Designing a nanobody against ribosomal protein uL23, round by round

At the end of a helix in the large ribosomal subunit protein uL23 sits a phenylalanine, a broad greasy ring that a binder can cover. The target here is uL23 from Leuconostoc mesenteroides, and the binder is a nanobody. Everything below, structures and binding outcomes alike, was computed from models and has not been tested at the bench.

Target (uL23): MDARDIIRRPIITEASMAQTERKRYVFEVDTRATKPEIKKAIEEIFEVKVSGLNTANVRGKKKRQGRYVGYTRKLKKATVTLSKDSKDIQIFNEG
Starting nanobody: DVQLQASGGGSVQAGGSLRLSCVASQNVDDFMAMGWYRQVPGSQRERVALIVNDYAFYAGSVEGRFTISRDNAKNSIYLQMNNLKPEDSAVYYCRAFDDSSYWGQGTQVTVSS

This is the structural model for those sequences.
Amino acid sequence: MDARDIIRRPIITEASMAQTERKRYVFEVDTRATKPEIKKAIEEIFEVKVSGLNTANVRGKKKRQGRYVGYTRKLKKATVTLSKDSKDIQIFNEG
Amino acid sequence: DVQLQASGGGSVQAGGSLRLSCVASQNVDDFMAMGWYRQVPGSQRERVALIVNDYAFYAGSVEGRFTISRDNAKNSIYLQMNNLKPEDSAVYYCRAFDDSSYWGQGTQVTVSS
Repeated sequence: MDARDIIRRPIITEASMAQTERKRYVFEVDTRATKPEIKKAIEEIFEVKVSGLNTANVRGKKKRQGRYVGYTRKLKKATVTLSKDSKDIQIFNEG
Repeated sequence: DVQLQASGGGSVQAGGSLRLSCVASQNVDDFMAMGWYRQVPGSQRERVALIVNDYAFYAGSVEGRFTISRDNAKNSIYLQMNNLKPEDSAVYYCRAFDDSSYWGQGTQVTVSS
């Protein structure tokens, strides 16, 4: 039995936080997740209305440690736009 | 088929603390998200805390006072409630999300002044 982790985490950067003023929120999502699945998950978990959704695949980044080369993992970003009459998503606040 | 068992409610004086527990019938890793909700009679259930993997989201009214956590070994999530106020009195429910969502039974929290 698989509950896929469609929504993995919020992406919190200066850029993504600035977008929240325009009701846009950026999440890391499962690389196999489809837009309809992401929309349904966001609307259900956060109890919001999604009016727009864009996804982008982000390549793993090369990392070096001495003579060893590795890559950071691939991720998929979802930029979720909420309808203007929707509740906002309360972004994680560590204090 | 998914069963959630919430417990840990009780009566406490304002300023006190309680810890709620929710035990799941399957591995809590398998859920996309889990959370705590509360309901005062005559009102809709409101989300208090949500955990998505290791990231927590809180209602503004409980931020800094409540902490949600997950213990995969015990198939449980918890809600640590500190500095309780009378307005925190409610029935508290846990909820889990996968392809659908599941509710636990309520556990009553009563905070007296």

Numbering simply runs along each chain, without an antibody scheme. The phenylalanine is the target's F46. Beside it on the helix are I45, A41 and E44, with E47 just beyond, and strands and loops supply R8, R9, P10 and I91. In the starting model, the binder's L50 and F57 covered F46, M32, A33 and F97 leaned on I45, Y55 lay against R9 and P10, and R95 paired with E47. Each round was compared with the reference, the best design so far.

The first round's replacement was D30E, in CDR1. What was modeled appeared to leave binding about unchanged, so the reference stayed. D30 had made a backbone hydrogen bond with the target's A3; E30 lost it and only grazed R4. Elsewhere, the binder's Y58 gained contact with E94 while D98 let go of A3. Both side chains are acidic and similar in size, which may be why so little changed.

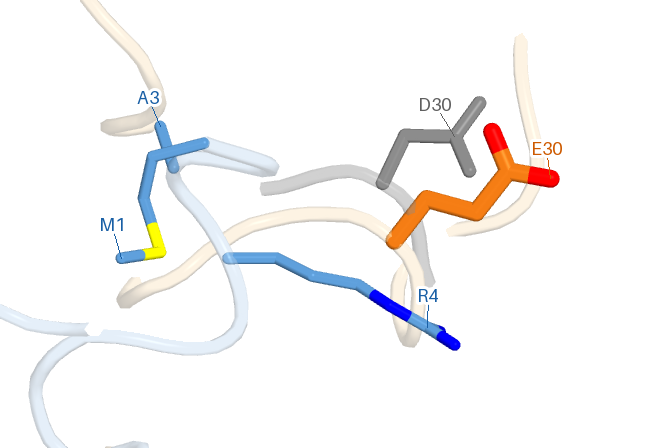
D30E, with the old side chain in gray, the new one in orange, and the target's M1, A3 and R4 in blue. Dashes in these pictures mark polar contacts in a single prediction; the text follows the consensus of the predictions, so the two can differ.

Next came L50F/Y55R/A59D, all in CDR2. Where these were made, the predicted affinity slipped by a large margin, and the reference stood. L50 had packed on I45 and F46, Y55 on R9 and P10, and A59 had come near Q90. The model gave no trustworthy placement for the new side chains. One likely problem is R55, which brings positive charge toward the target's R8 and R9, though the three changes cannot be separated.

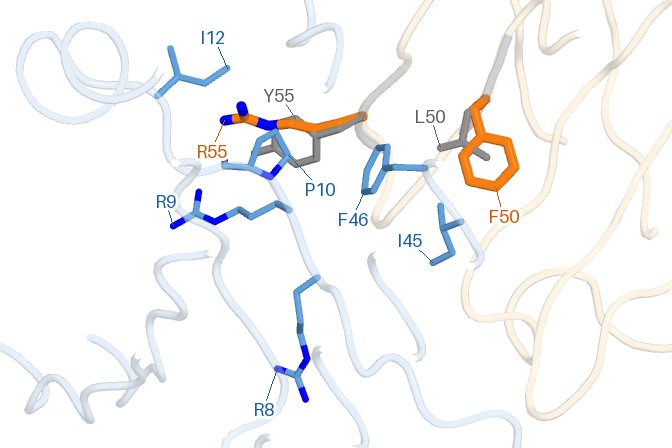
L50F and Y55R laid onto the reference's pose, with the target's R8, R9, P10, I12, I45 and F46.

The following round combined F31L/M32L in CDR1 with Y55F in CDR2. Predicted affinity stood plainly below that of the reference, which was kept. F31 had only skimmed A3, while M32 packed on I6, A41 and I45, and Y55 on R9 and P10. No reliable new contacts could be read. All three newcomers are greasy, so loss of hydrophobic character alone is an unlikely explanation; the contacts leave the cause open.

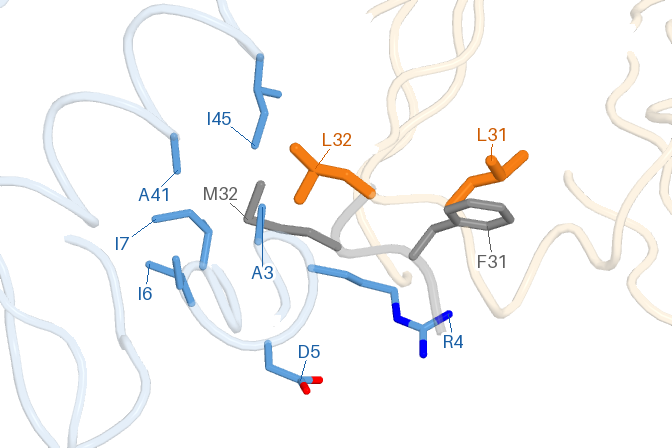
F31L and M32L beside the target's A3, R4, D5, I6, I7, A41 and I45.

A56L/F57M, again in CDR2, was then compared with the reference and was predicted to give looser binding, by a plain margin. The reference held. A56 had no steady contact with the target, but F57 packed on P10, F46 and I91. The variant's own pose was too uncertain to interpret. Methionine is greasy but has no aromatic ring, which may suit this patch less well; A56L could also have contributed.

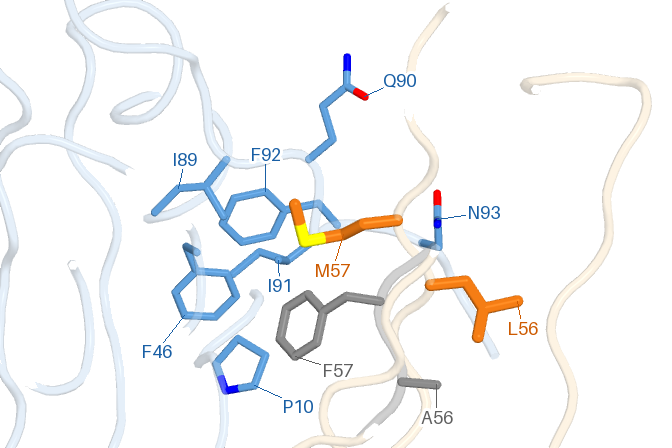
A56L and F57M near the target's P10, F46, I89, Q90, I91, F92 and N93.

D29N/F57Y probably improved binding, the model suggested, and the pair became the new reference. Position 29, in CDR1, touched nothing steadily before or after. Y57 kept the contacts F57 had made with P10, F46 and I91. Nearby, the binder's V52 gained I45 and N53 gained R8, while D98 lost A3. Tyrosine keeps the aromatic ring and adds a polar group, a plausible fit at the edge of a greasy patch, but the gain belongs to the pair.

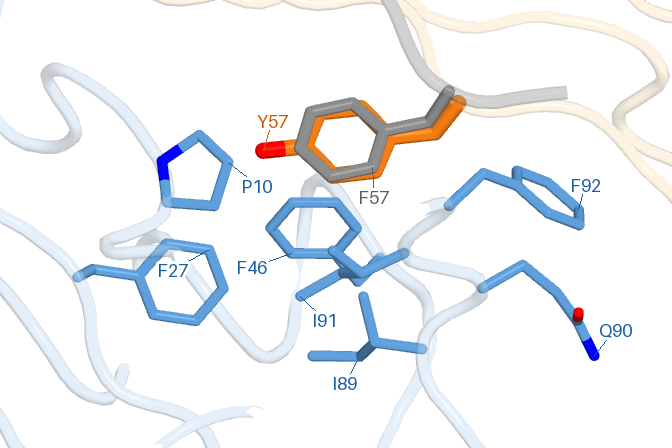
F57Y against the target's P10, F27, F46, I89, Q90, I91 and F92.

Applied to this new reference, D30Q/F31Y in CDR1 and Y58L in CDR2 were together predicted to be strongly detrimental to binding, and were dropped. All three original residues sat at the margins: D30 and F31 near R4, Y58 near Q90 and F92. The variant could not be placed with confidence. D30Q removes a negative charge close to the positive R4, a possible cost, but such light contacts do not explain so large a drop.

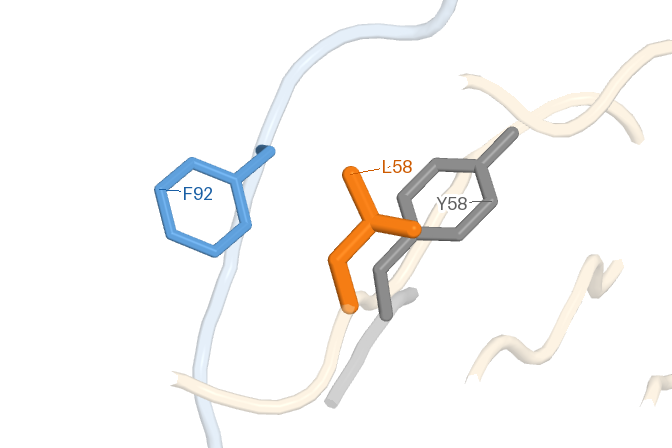
Y58L beside the target's F92.

M32R/Y55F was modeled next, and it appeared to impair binding severely, leaving the reference in place. M32, in CDR1, had packed on I6 and A41, and Y55, in CDR2, on R9 and P10. No dependable contacts emerged for either replacement. Arginine puts a charge where methionine had met greasy side chains, a likely part of the trouble, though Y55F came along with it.

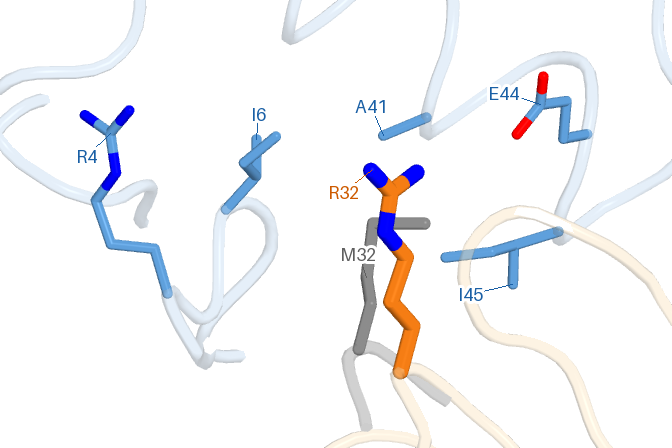
M32R with the target's R4, I6, A41, E44 and I45.

Where V52W/Y55E/Y58V was made, all within CDR2, the predicted affinity slipped far, and the reference was retained. V52 had packed on I7 and I45, Y55 on R9 and P10, and Y58 had hovered by Q90 and F92. The new arrangement was not resolved reliably. Tryptophan is much larger than valine and may not have fitted between those isoleucines, but the blame cannot be divided among the three.

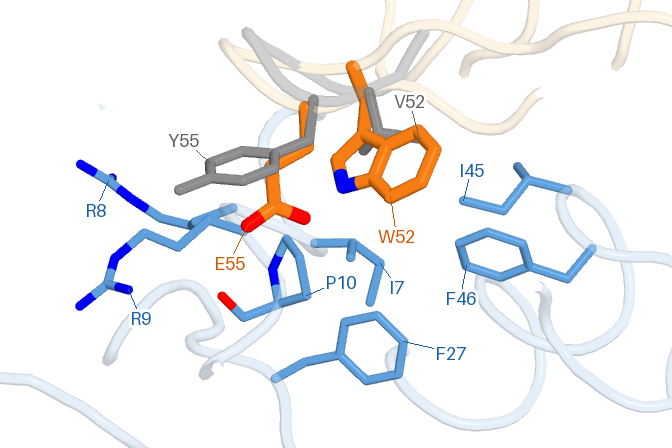
V52W and Y55E laid onto the reference's pose, with the target's I7, R8, R9, P10, F27, I45 and F46.

Y57F in CDR2 was then joined by D98A and S101Y in CDR3. Predicted affinity stood far below that of the reference, which remained. Y57 had covered P10, F46 and I91, D98 had formed a salt bridge with R4, and S101 had lain close to E44. The model offered no firm view of the variant. Alanine cannot form that salt bridge, so D98A may have cost something, but the trio hides each share.

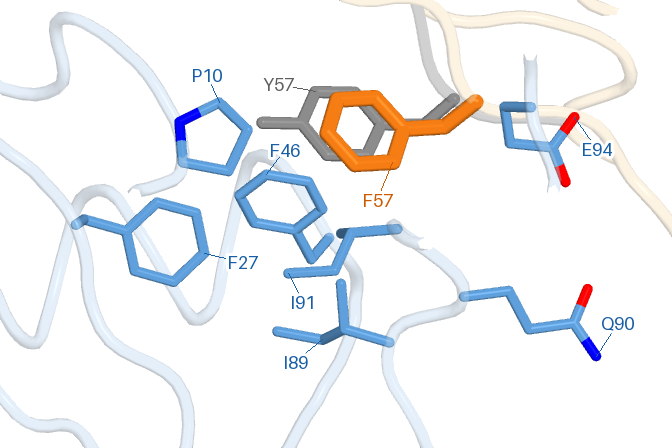
Y57F near the target's P10, F27, F46, I89, Q90, I91 and E94.

Y57E came alone. Compared with the reference, it was predicted to produce much looser binding, so Y57 stayed. The tyrosine's packing on P10, F46 and I91 had no confidently modeled successor. With a single replacement, the inference is cleaner: a charged, non-aromatic side chain probably suits this greasy patch poorly.

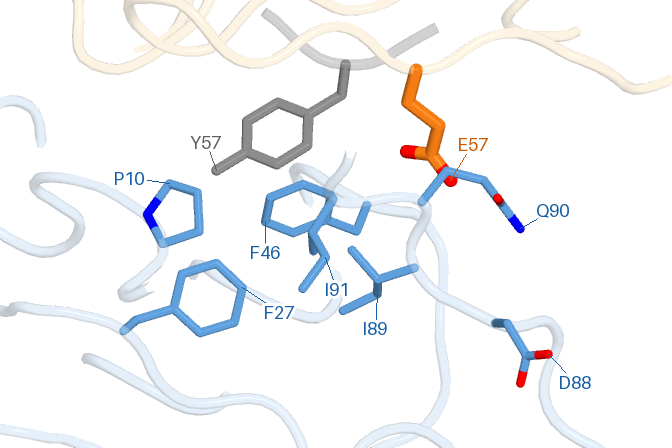
Y57E facing the target's P10, F27, F46, D88, I89, Q90 and I91.

M32D, also alone, probably impaired binding, and by a large margin in the prediction. The reference kept its methionine, which packed on I6 and A41. The aspartate's position could not be trusted. Swapping a greasy side chain for a charged one beside an isoleucine and an alanine is a likely reason.

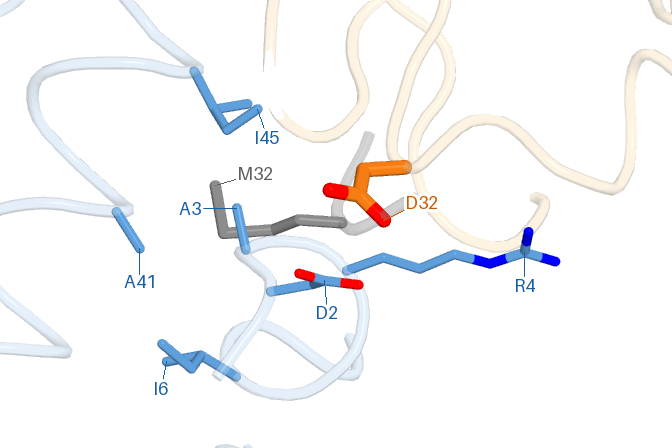
M32D with the target's D2, A3, R4, I6, A41 and I45.

The next set was M34Q in CDR1, N53S in CDR2 and F97W in CDR3. Applied to this binder, it was predicted to be beneficial for binding and became the new reference. Position 34 had no steady contact either way. S53 still packed on R8 but lost the side-chain hydrogen bonds N53 had made to the backbone of I7 and R8. W97 kept I45 and gained a hydrogen bond to the backbone of E44, while R47 lost one to the backbone of F46. Tryptophan can both pack and hydrogen-bond, which may have helped, but no single change earns the credit.

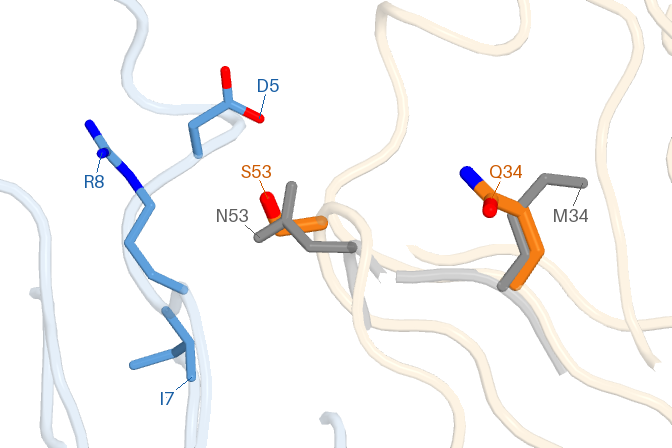
M34Q and N53S near the target's D5, I7 and R8.

Y57E was modeled again, now in the new background, and it appeared to impair binding plainly. The reference stood. This time the contacts were readable: Y57 had packed on F46 and I91, whereas E57 packed on Q90 and I91 and hydrogen-bonded to their backbone. The pose shifted, M32 gained D5 and I7, and R47 regained the backbone of F46, but V52 lost I7, S53 lost R8 and Y55 lost R9. New polar contacts seemingly did not repay the lost packing on F46.

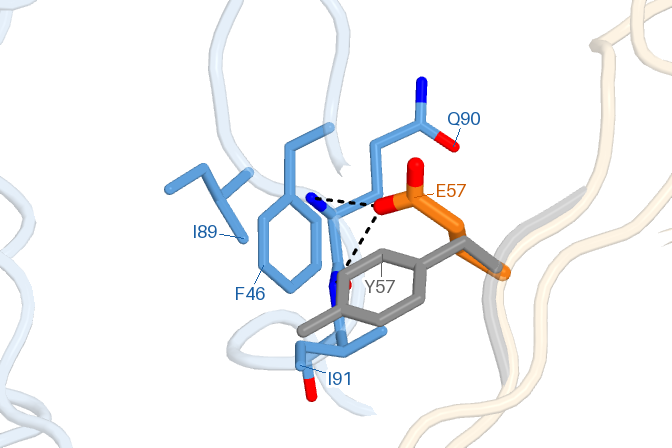
Y57E, with the old binder laid onto the new pose, beside the target's F46, I89, Q90 and I91.

Where D30E/Y57D/D99P was made, across all three CDRs, the predicted affinity slipped a long way, and the reference was unchanged. D30 had grazed R4, Y57 had packed on F46 and I91, and D99 had sat near K40 and E44. The replacements had no dependable pose. Aspartate at 57 is small and charged where an aromatic ring had packed, a probable handicap, though D99P also removed an acid near a lysine.

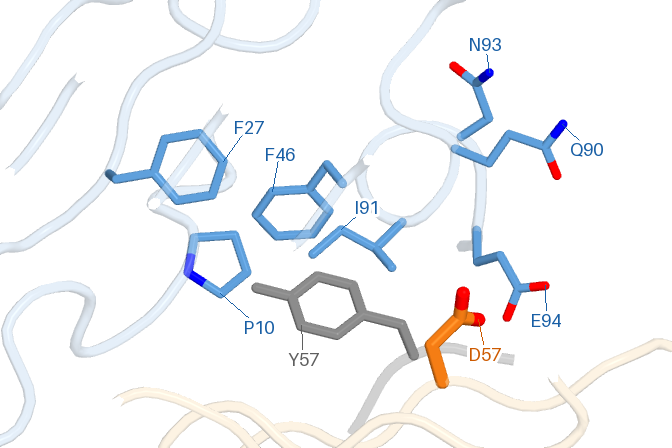
Y57D near the target's P10, F27, F46, Q90, I91, N93 and E94.

R95F, a lone change in CDR3, followed. Its predicted affinity stood above that of the reference, and it took that place. R95 had formed a salt bridge with E47; F95 packed on I45 instead. As the pose shifted, Y37 gained a hydrogen bond to the backbone of I45, and R45 took up a salt bridge with E47 and a backbone hydrogen bond to K87. R47 lost its links to I45 and E47, and Y55 lost R9. A greasy ring probably suits I45, while E47 still had an arginine partner.

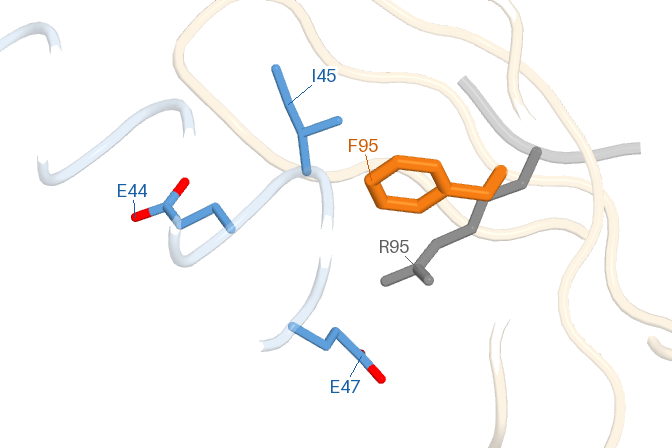
R95F beside the target's E44, I45 and E47.

Y55H in CDR2 and S101Y in CDR3, compared with this reference, were predicted to produce far looser binding, and neither was kept. Y55 had packed on P10 and hydrogen-bonded to the backbone of F92, and S101 had lain near E44. The variant's contacts were not reliably modeled. The bulk of a tyrosine in place of a small serine may have been hard to fit, but the pair was not separated.

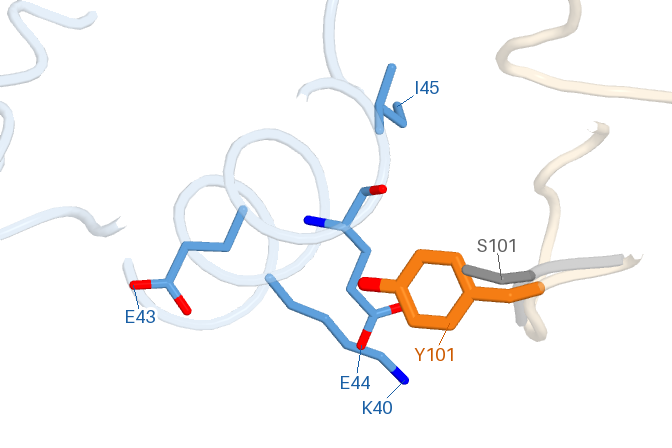
S101Y laid onto the reference's pose, with the target's K40, E43, E44 and I45.

M32I in CDR1 was next combined with W97F and S100G in CDR3. Together they probably impaired binding severely, by the model's estimate, and the reference remained. I32 still packed on I6, and F97 still packed on A41, E44 and I45 but lost W97's hydrogen bond to E44, which a phenylalanine side chain cannot make. S101 gained one to E44, R47 lost one to the backbone of I89, and D99 lost its salt bridge with K40. These changes only partly account for so steep a fall.

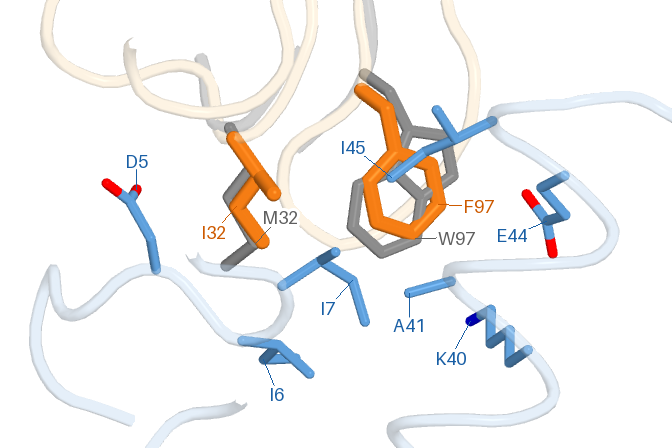
M32I and W97F with the target's D5, I6, I7, K40, A41, E44 and I45.

A33Y in CDR1 was paired with Y58H in CDR2. Applied to this binder, the pair was predicted to be highly detrimental to binding, and the reference was kept. A33 had packed on I45, and Y58 had brushed Q90 and F92. No trustworthy pose emerged. Tyrosine is far larger than alanine and may have crowded the helix, though Y58H may have mattered too.

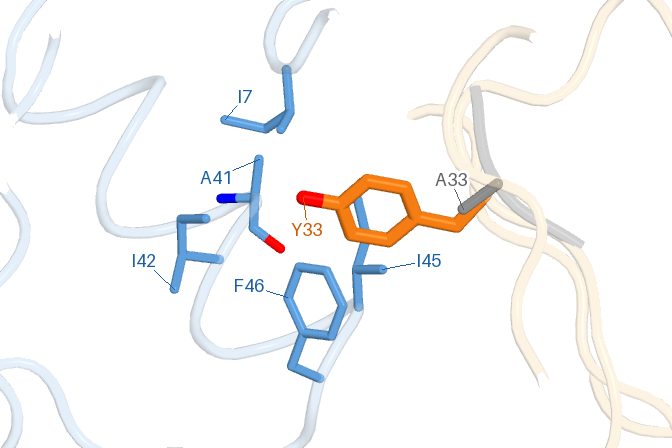
A33Y laid onto the reference's pose, with the target's I7, A41, I42, I45 and F46.

The best design overall was therefore the one that came out of the R95F round. It was predicted to bind far better than the start, through an interface modeled with moderate confidence.

Best design: DVQLQASGGGSVQAGGSLRLSCVASQNVNDFMAQGWYRQVPGSQRERVALIVSDYAYYAGSVEGRFTISRDNAKNSIYLQMNNLKPEDSAVYYCFAWDDSSYWGQGTQVTVSS

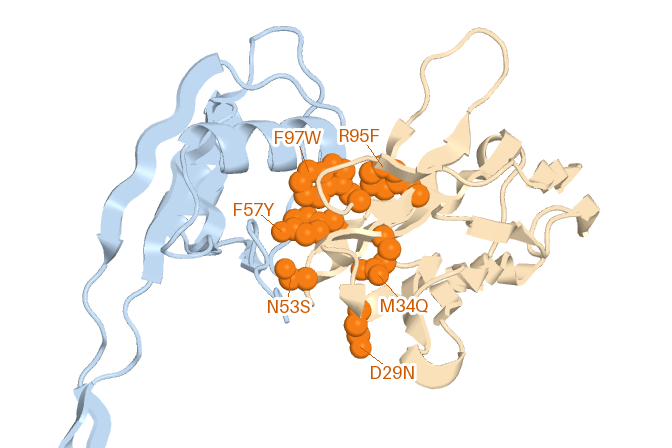
The whole complex, with the target in pale blue, the binder in pale orange, and side chains that differ from the start as orange spheres.

What does this target want from a binder? The predictions favor greasy cover over I45 and F46, with polar and charged partners around the rim. At position 57 they favor an aromatic side chain on F46, I91 and P10. Glutamate lost ground there twice on its own, and aspartate did so within a group. Tyrosine arrived in a favorable pair, but its edge over phenylalanine was never isolated.

At position 95, phenylalanine on I45 was favored over arginine in a direct, single change, with the binder's R45 modeled as E47's partner. At 97, tryptophan came in with a favorable group and went out with an unfavorable one, so it looks worth keeping, with that doubt attached.

Methionine is the safest choice at 32: aspartate alone was strongly disfavored, and leucine, arginine and isoleucine all fell within groups. Y55, by P10 and the backbone of F92, and Y58, by Q90 and F92, also look best left alone, since every set that replaced either one did worse, though neither was tested singly. The same caution covers the small A33 and the compact L50 and V52, whose larger replacements were tried only in company.

At the rim, D99 can pair with K40, and D30 tolerated glutamate when changed alone. The clearest thing to avoid is an acid at 32 or 57, where the binder meets the target's greasy surface.